# Fitting a nanobody to a YdhG-like domain

A tyrosine in one loop of our target is surrounded by aromatic side chains from the starting binder. That target is a YdhG-like domain-containing protein from the Terrabacteria group, and the binder is a nanobody. Nothing here is measured in a lab: every structure is predicted, and every outcome is judged from the computed interface.

The target sequence: MLESTIIEEYILAQTKDIQPRLTSVYHTIKAVMPDAAEKISYQMPTFWQHRNLIHFAAFKNHIGLYPGGTATTVFADQLTGYKTGKGSIQLPNDAPLPLALITDIARWCLAHNTQA

The starting nanobody: EVQLVESGGGLVQPGGSLRLSCAASGFTFSDYAMSWVRQAPGKGLEWVATIMEDGDDKYYVDSVKGRFTISRDNAKKSLYLQMNSLRAEDTAVYYCARFDFERSGGDVESAFPHRGQGTLVTVSS

Numbering is sequential along each chain, with no antibody scheme. The tyrosine is target Tyr42, and the binder's Trp47, Phe99 and Phe112 rest against it. Two binder loops, CDR2 and CDR3, make most of the contacts. Each design is compared with the template, meaning the best design so far.

1. Is the Phe99Leu variant a weaker or stronger predicted partner for the target? The binder's Phe99, in CDR3, lies against target Tyr42 and Met44. Much weaker, the prediction says. Leucine keeps Tyr42 but loses Met44, and binder Ser104 drops its hydrogen bonds to target His55 and the Tyr42 backbone. The larger ring may help hold CDR3 in shape.

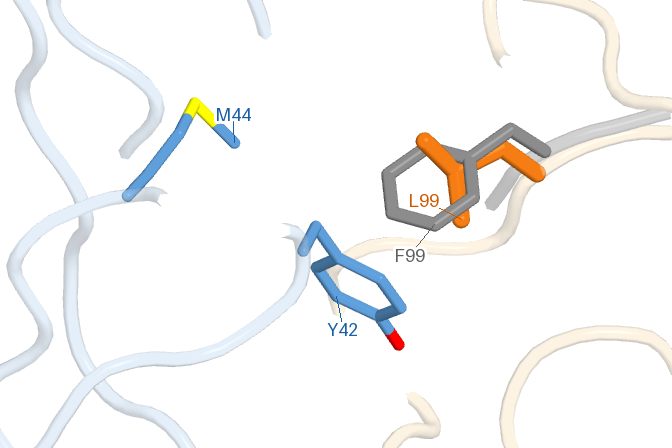
Phe99Leu beside target Tyr42 and Met44, with the old side chain in gray, the new one in orange and target residues in blue. Only one of the repeated predictions is pictured each time, with dashes for its possible hydrogen bonds; the text goes by what most predictions agree on, which may be fewer bonds.

2. If the binder carried Ser104Tyr and Ala111Val, would its modelled binding get stronger? Both are in CDR3, where Ser104 hydrogen-bonds to target Tyr42, Asn52 and His55, and Ala111 grazes Tyr42. No, it is predicted to weaken instead. Valine settles against Tyr42, but the new tyrosine only brushes target Arg51 and Asn52. The lost hydrogen bonds are a plausible cause, though either mutation could contribute.

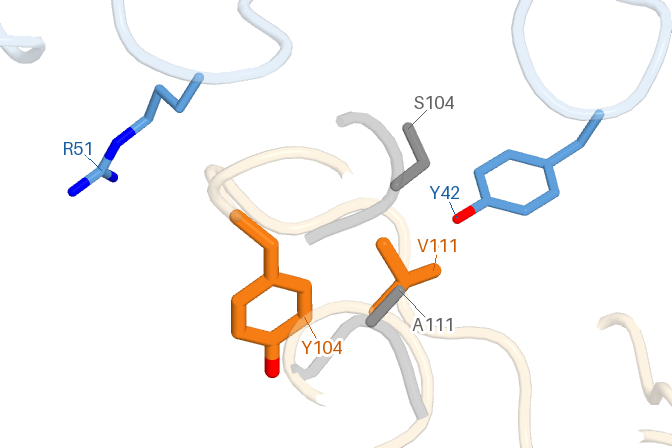
Ser104Tyr and Ala111Val near target Tyr42 and Arg51, with the old binder laid onto the new pose.

3. Which direction does predicted binding move with Asp54Tyr and Gly105Arg? Asp54, in CDR2, only just reaches target Lys83 and Gln90, while Gly105, in CDR3, skims target Trp48 and Asn52. It moves upward, and this design becomes the template. Tyr54 lies against target Lys83 and Thr84 and hydrogen-bonds to the Thr84 backbone. Arg105 leans on target Arg51 and bonds to Trp48 through its own backbone, while binder Asp56 gains a hydrogen bond to Gln90. Both positions seem better engaged, so neither gets sole credit.

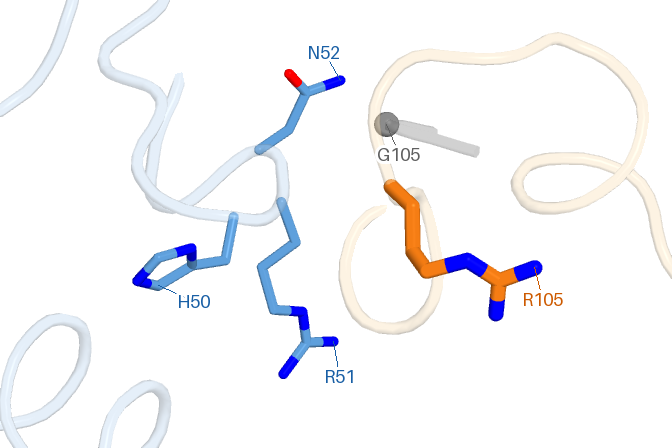
Gly105Arg beside target His50, Arg51 and Asn52.

4. Does Ser104Trp make a weaker or stronger modelled partner? In the new template, Ser104 hydrogen-bonds to target Asn52 through both backbone and side chain. A far weaker one, by the prediction. Tryptophan presses on target Ser41, Tyr42, Asn52 and His55 but makes neither hydrogen bond. Extra surface is apparently a poor trade for a close polar fit.

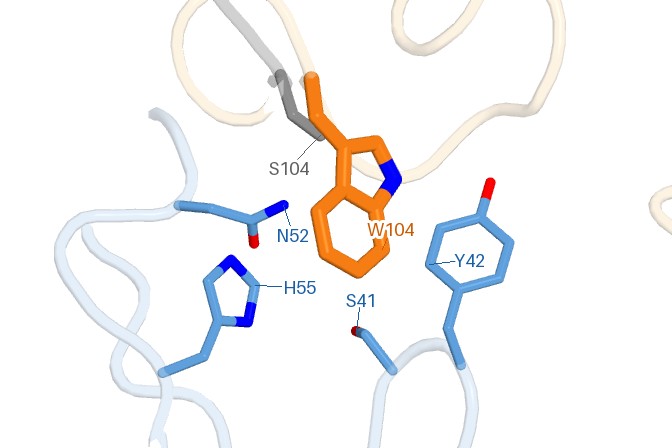
Ser104Trp among target Ser41, Tyr42, Asn52 and His55.

5. Would predicted binding strengthen if Ser104Tyr alone replaced the serine bonded to target Asn52? No, it would weaken sharply. Tyrosine contacts target Ser41, Tyr42 and Asn52 without the hydrogen bonds, and neighbouring binder Arg105 loses its backbone bond to target Trp48. A large ring probably pushes this stretch of CDR3 out of position.

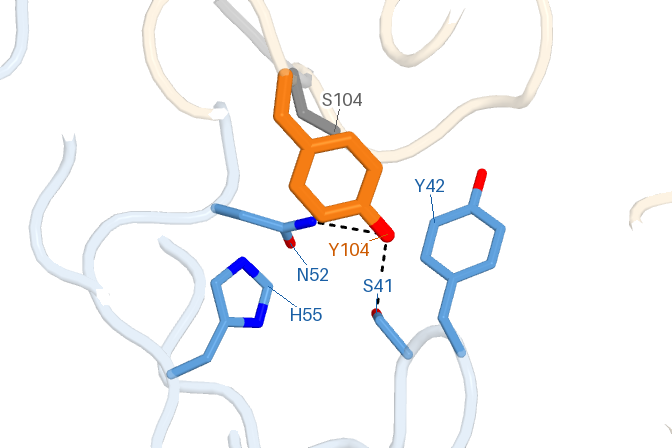
Ser104Tyr among target Ser41, Tyr42, Asn52 and His55.

6. Where does computed binding go with Ser104Ala, which removes the hydroxyl that bonds to target Asn52? Nowhere; it stays about flat, and the template keeps serine. Alanine preserves the backbone-to-backbone bond with Asn52. Binder Arg105 loses its bond to target Trp48, while binder Glu102 gains one to the target's Gly69 backbone. This suggests that backbone pairing with Asn52, which both large rings break, matters more than the hydroxyl.

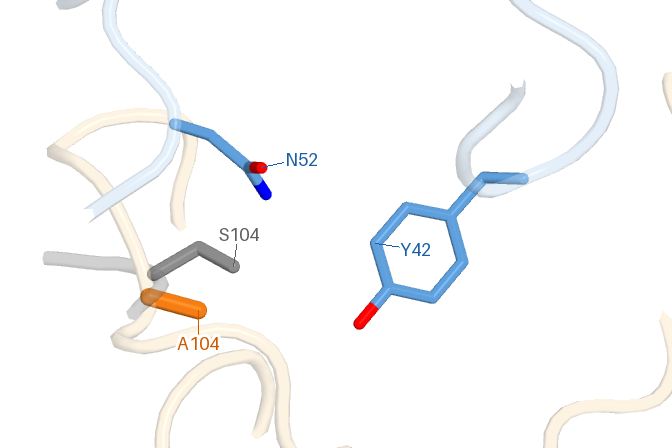
Ser104Ala beside target Tyr42 and Asn52.

7. Is the Tyr54Asn variant expected to be a weaker or stronger partner? Tyr54 rests on target Lys83 and Thr84 and bonds to the latter's backbone. Weaker, it appears from the model. Asparagine merely grazes target His62, and the binder also loses hydrogen bonds from Asp56 to target Gln90 and from Tyr59 to target Tyr66. The short amide seems unable to span the gap that tyrosine fills.

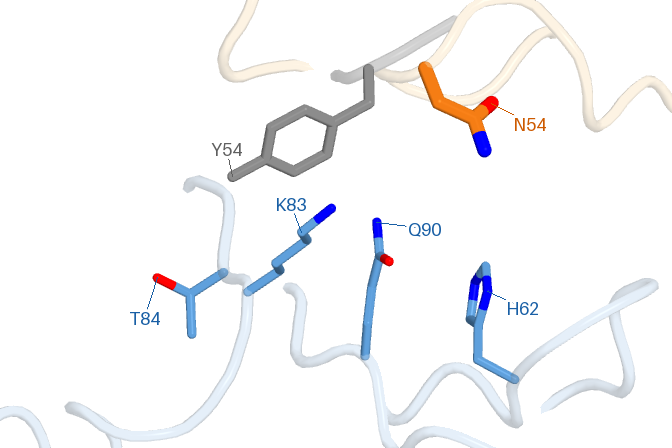
Tyr54Asn with target His62, Lys83, Thr84 and Gln90.

8. If the binder carried Tyr54Gly, removing the side chain that meets target Lys83 and Thr84, would predicted binding get stronger? No, it would weaken. Glycine has no lasting contact with the target, and the bond between binder Asp56 and target Gln90 goes again. Binder Glu102 gains contacts at target Gly68 and Gly69, but these apparently cannot make up for the missing ring.

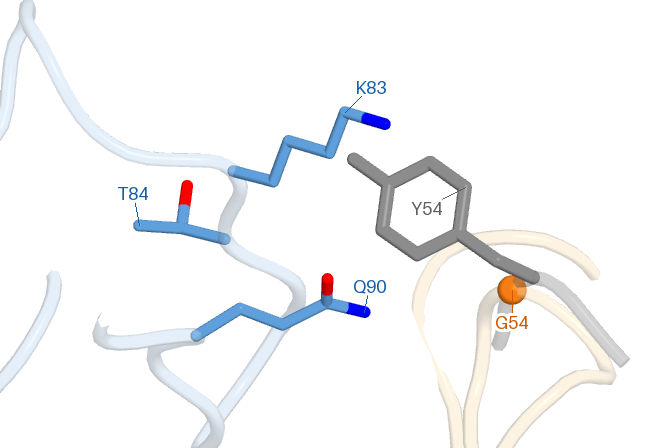
Tyr54Gly with target Lys83, Thr84 and Gln90.

9. Which way does modelled binding move with Tyr54Ile, a branched hydrophobic replacement for the ring on target Lys83 and Thr84? Downward. Isoleucine rests on target Gln90 instead, and binder Glu102 loses a backbone bond to target Arg51. Hydrophobicity alone seems insufficient: tyrosine offers reach, a flat face for the lysine's carbon chain and a hydroxyl for hydrogen bonding.

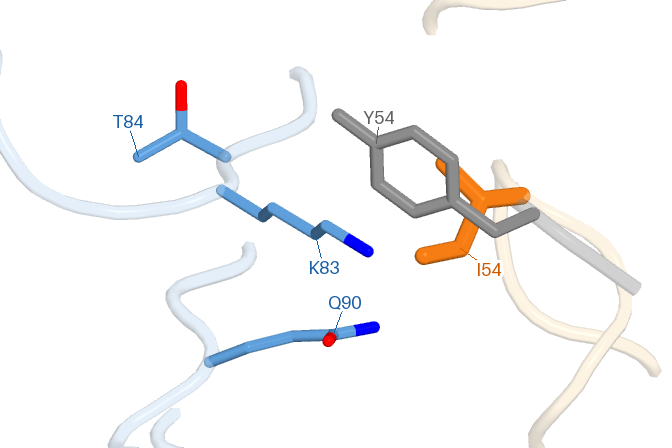
Tyr54Ile with target Lys83, Thr84 and Gln90.

10. Is the Met52Val variant a weaker or stronger computed partner? Met52, in CDR2, sits against Tyr66 on a target strand. Far weaker, the model indicates. Valine hardly reaches Tyr66, and binder Phe101 leaves target Met44 and Tyr66 for Asn52, Leu53 and Pro67. Binder Tyr59 also loses target Ala57. Methionine's long side chain may support the packing of both aromatic residues.

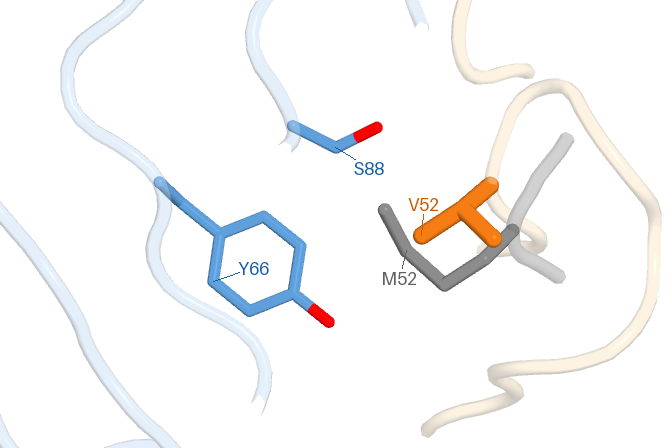
Met52Val beside target Tyr66 and Ser88.

11. Would Tyr32Val, which replaces a CDR1 ring lying on target Lys86, strengthen predicted binding? No, it would stay about the same, and the template is unchanged. Valine makes no consistent target contact, so the packing against Lys86 appears to contribute little. A visible contact is not always an important one.

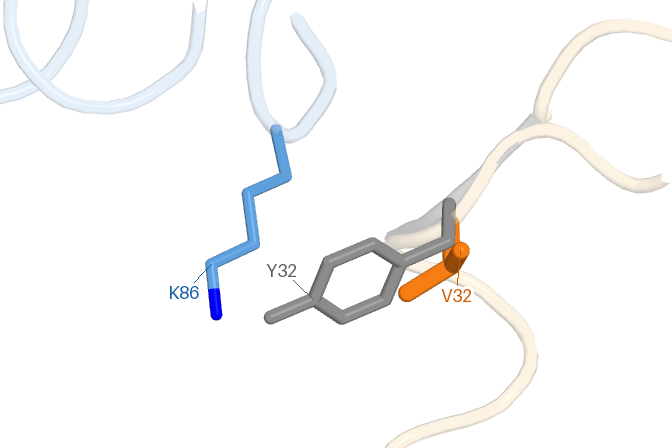
Tyr32Val beside target Lys86.

12. Which direction does computed binding take with Met52Asp, which puts a charge in place of the methionine on target Tyr66? Steeply downward. Aspartate only skims target Gln90. As with valine, binder Phe101 slips off target Met44 and Tyr66, and binder Tyr59 loses target Ala57. Such similar changes from dissimilar residues point to the missing methionine more than to the added charge.

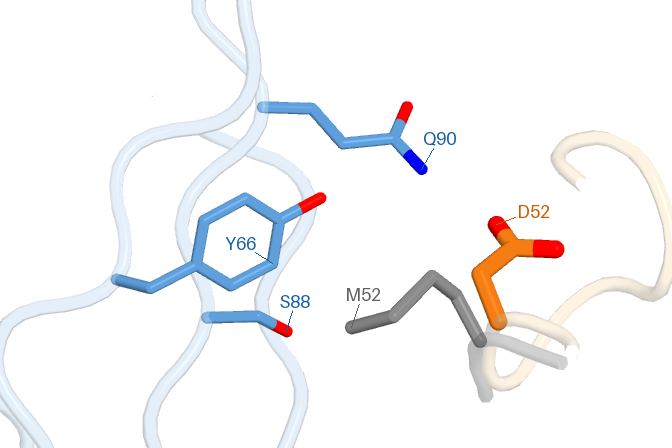
Met52Asp with target Tyr66, Ser88 and Gln90.

13. Is the Ser104Asp variant a weaker or stronger predicted partner? The template's serine still bonds to target Asn52 through backbone and side chain. Stronger, by the prediction, and this becomes the template. Aspartate keeps the backbone pairing, and it both touches and hydrogen-bonds to target Tyr42 and Asn52. Binder Glu102 also picks up target Gly68 and Gly69. Aspartate is probably compact enough to fit where the rings do not, while its carboxylate offers more bonding than serine or alanine.

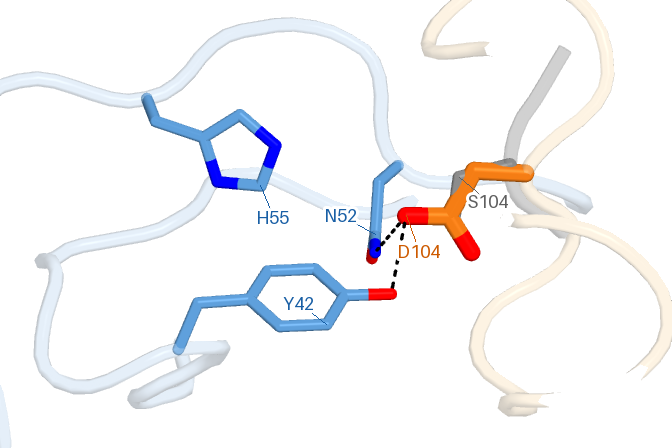
Ser104Asp with target Tyr42, Asn52 and His55.

14. If the binder carried Asp107Met, would its modelled binding get stronger? Asp107, in CDR3, has only a glancing contact with target Tyr42. No, it is expected to weaken instead. Methionine finds no stable partner on the target, and the contacts do not explain the decline.

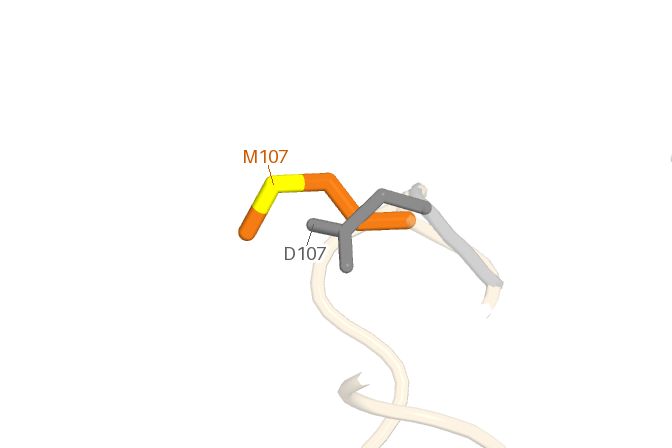
Asp107Met, with no target residue close enough to be drawn.

15. Which way does predicted binding go with Lys58Tyr, at a CDR2 position that just brushes target Phe59? Downward. Tyrosine touches Phe59 just as lightly, so no substantial aromatic pairing forms. Over in CDR3, binder Glu102 loses its packing on target Gly68, but the link to the mutation is unclear.

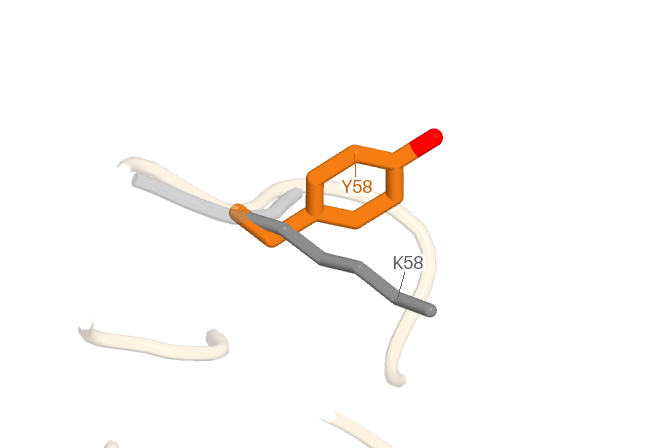
Lys58Tyr, with no target residue near enough to appear.

16. Do Tyr54Asn and Arg105Tyr together give a weaker or stronger modelled partner? Tyr54 holds target Lys83 and Thr84, and Arg105 bonds through its backbone to target Trp48. Weaker, the prediction suggests. Tyr105 keeps that bond and rests on target Arg51, but Asn54 scarcely meets target Gln90, and binder Asp56 loses its bond there. Tyr54Asn alone hurts the earlier template and could account for this result, leaving the effect of Arg105Tyr uncertain.

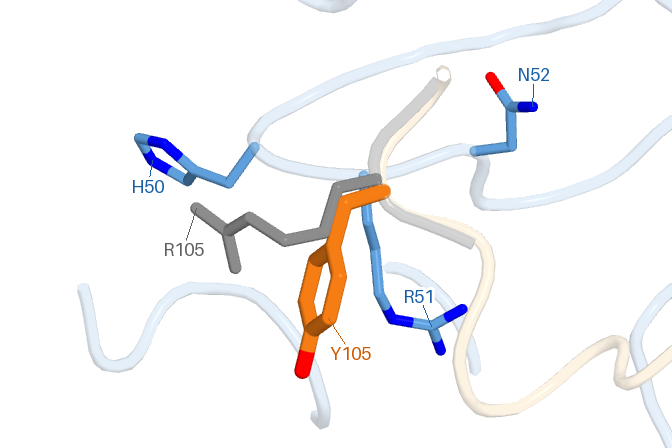
Arg105Tyr beside target His50, Arg51 and Asn52.

17. Would computed binding get stronger with Met52Leu and Arg105Tyr? Met52 contacts target Tyr66, and Arg105 has its backbone bond to target Trp48. No, it is predicted to weaken greatly. Both contacts survive and Tyr105 meets target Arg51, but binder Tyr59 loses target Ala57, as with every replacement of Met52. Branched leucine may fit less well than flexible methionine, although this design cannot separate the two mutations.

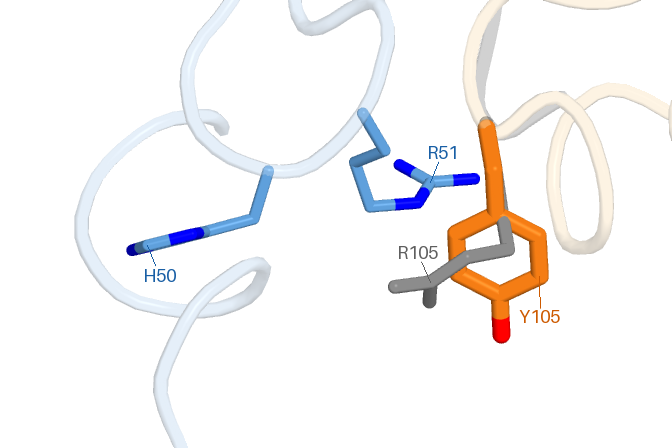
Arg105Tyr beside target His50 and Arg51.

18. Which direction does predicted binding move with Glu102Asp? Glu102, in CDR3, lies on target Gly68 and hydrogen-bonds to the backbone of Gly69 and Thr70. Upward, so the mutation joins the template. Aspartate keeps those bonds, adds one to the Thr70 side chain and nestles against Gly68, Gly69 and Thr70. A target helix begins here, and the exposed backbone NH groups at a helix start generally suit a carboxylate. The shorter side chain likely seats that charge more snugly.

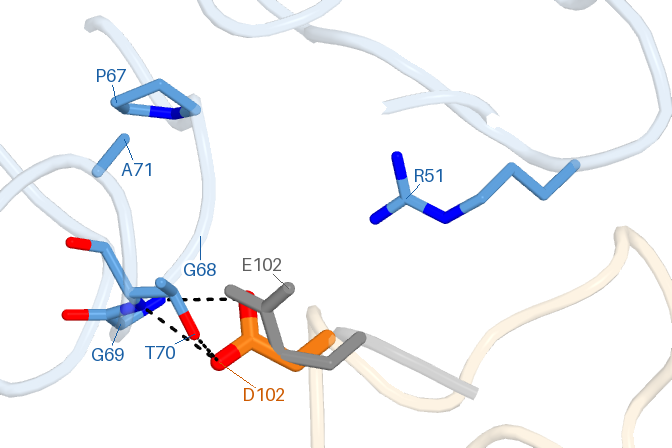
Glu102Asp with target Arg51, Pro67, Gly68, Gly69, Thr70 and Ala71.

The best design overall is design 18, which carries Asp54Tyr, Glu102Asp, Ser104Asp and Gly105Arg. It is predicted to bind far better than the starting nanobody, and its interface is modelled with confidence.

Its sequence: EVQLVESGGGLVQPGGSLRLSCAASGFTFSDYAMSWVRQAPGKGLEWVATIMEYGDDKYYVDSVKGRFTISRDNAKKSLYLQMNSLRAEDTAVYYCARFDFDRDRGDVESAFPHRGQGTLVTVSS

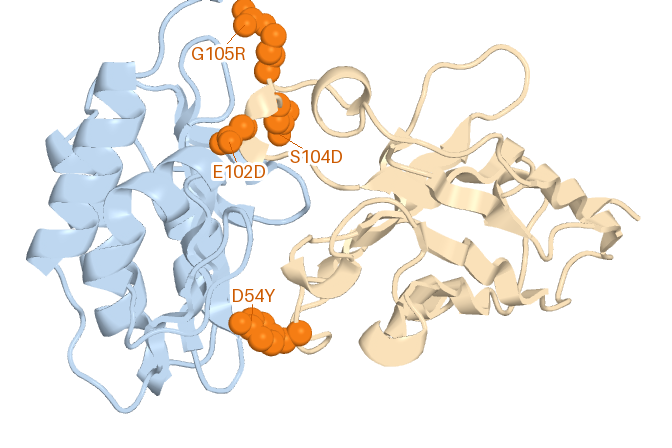
The whole final complex, with the target in pale blue, the binder in pale orange and side chains that differ from the start as orange spheres.

So what does this target want from a binder? The predictions favor an aromatic, hydrophobic core. Target Tyr42 is met by binder Trp47, Phe99 and Phe112, and target Tyr66 by binder Met52, Tyr59 and Phe101. Only positions 52 and 99 of this core are tested, and they favor methionine and phenylalanine respectively. Valine or aspartate at 52, or leucine at 99, carries a large predicted cost.

Around that core, the predictions favor tyrosine at binder position 54 to reach target Lys83 and Thr84, aspartate at 102 for the helix start at target Gly69 and Thr70, and aspartate at 104 to bridge target Tyr42 and Asn52. Binder Arg105 contacts target Trp48 and Arg51, though its own contribution is never isolated. Binder position 32 tolerates valine, while Lys58 and Asp107 fare better than their tested replacements despite little direct contact. The predictions argue against smaller side chains at 54, and strongly against bulky rings at 104, which lose the backbone pairing with target Asn52.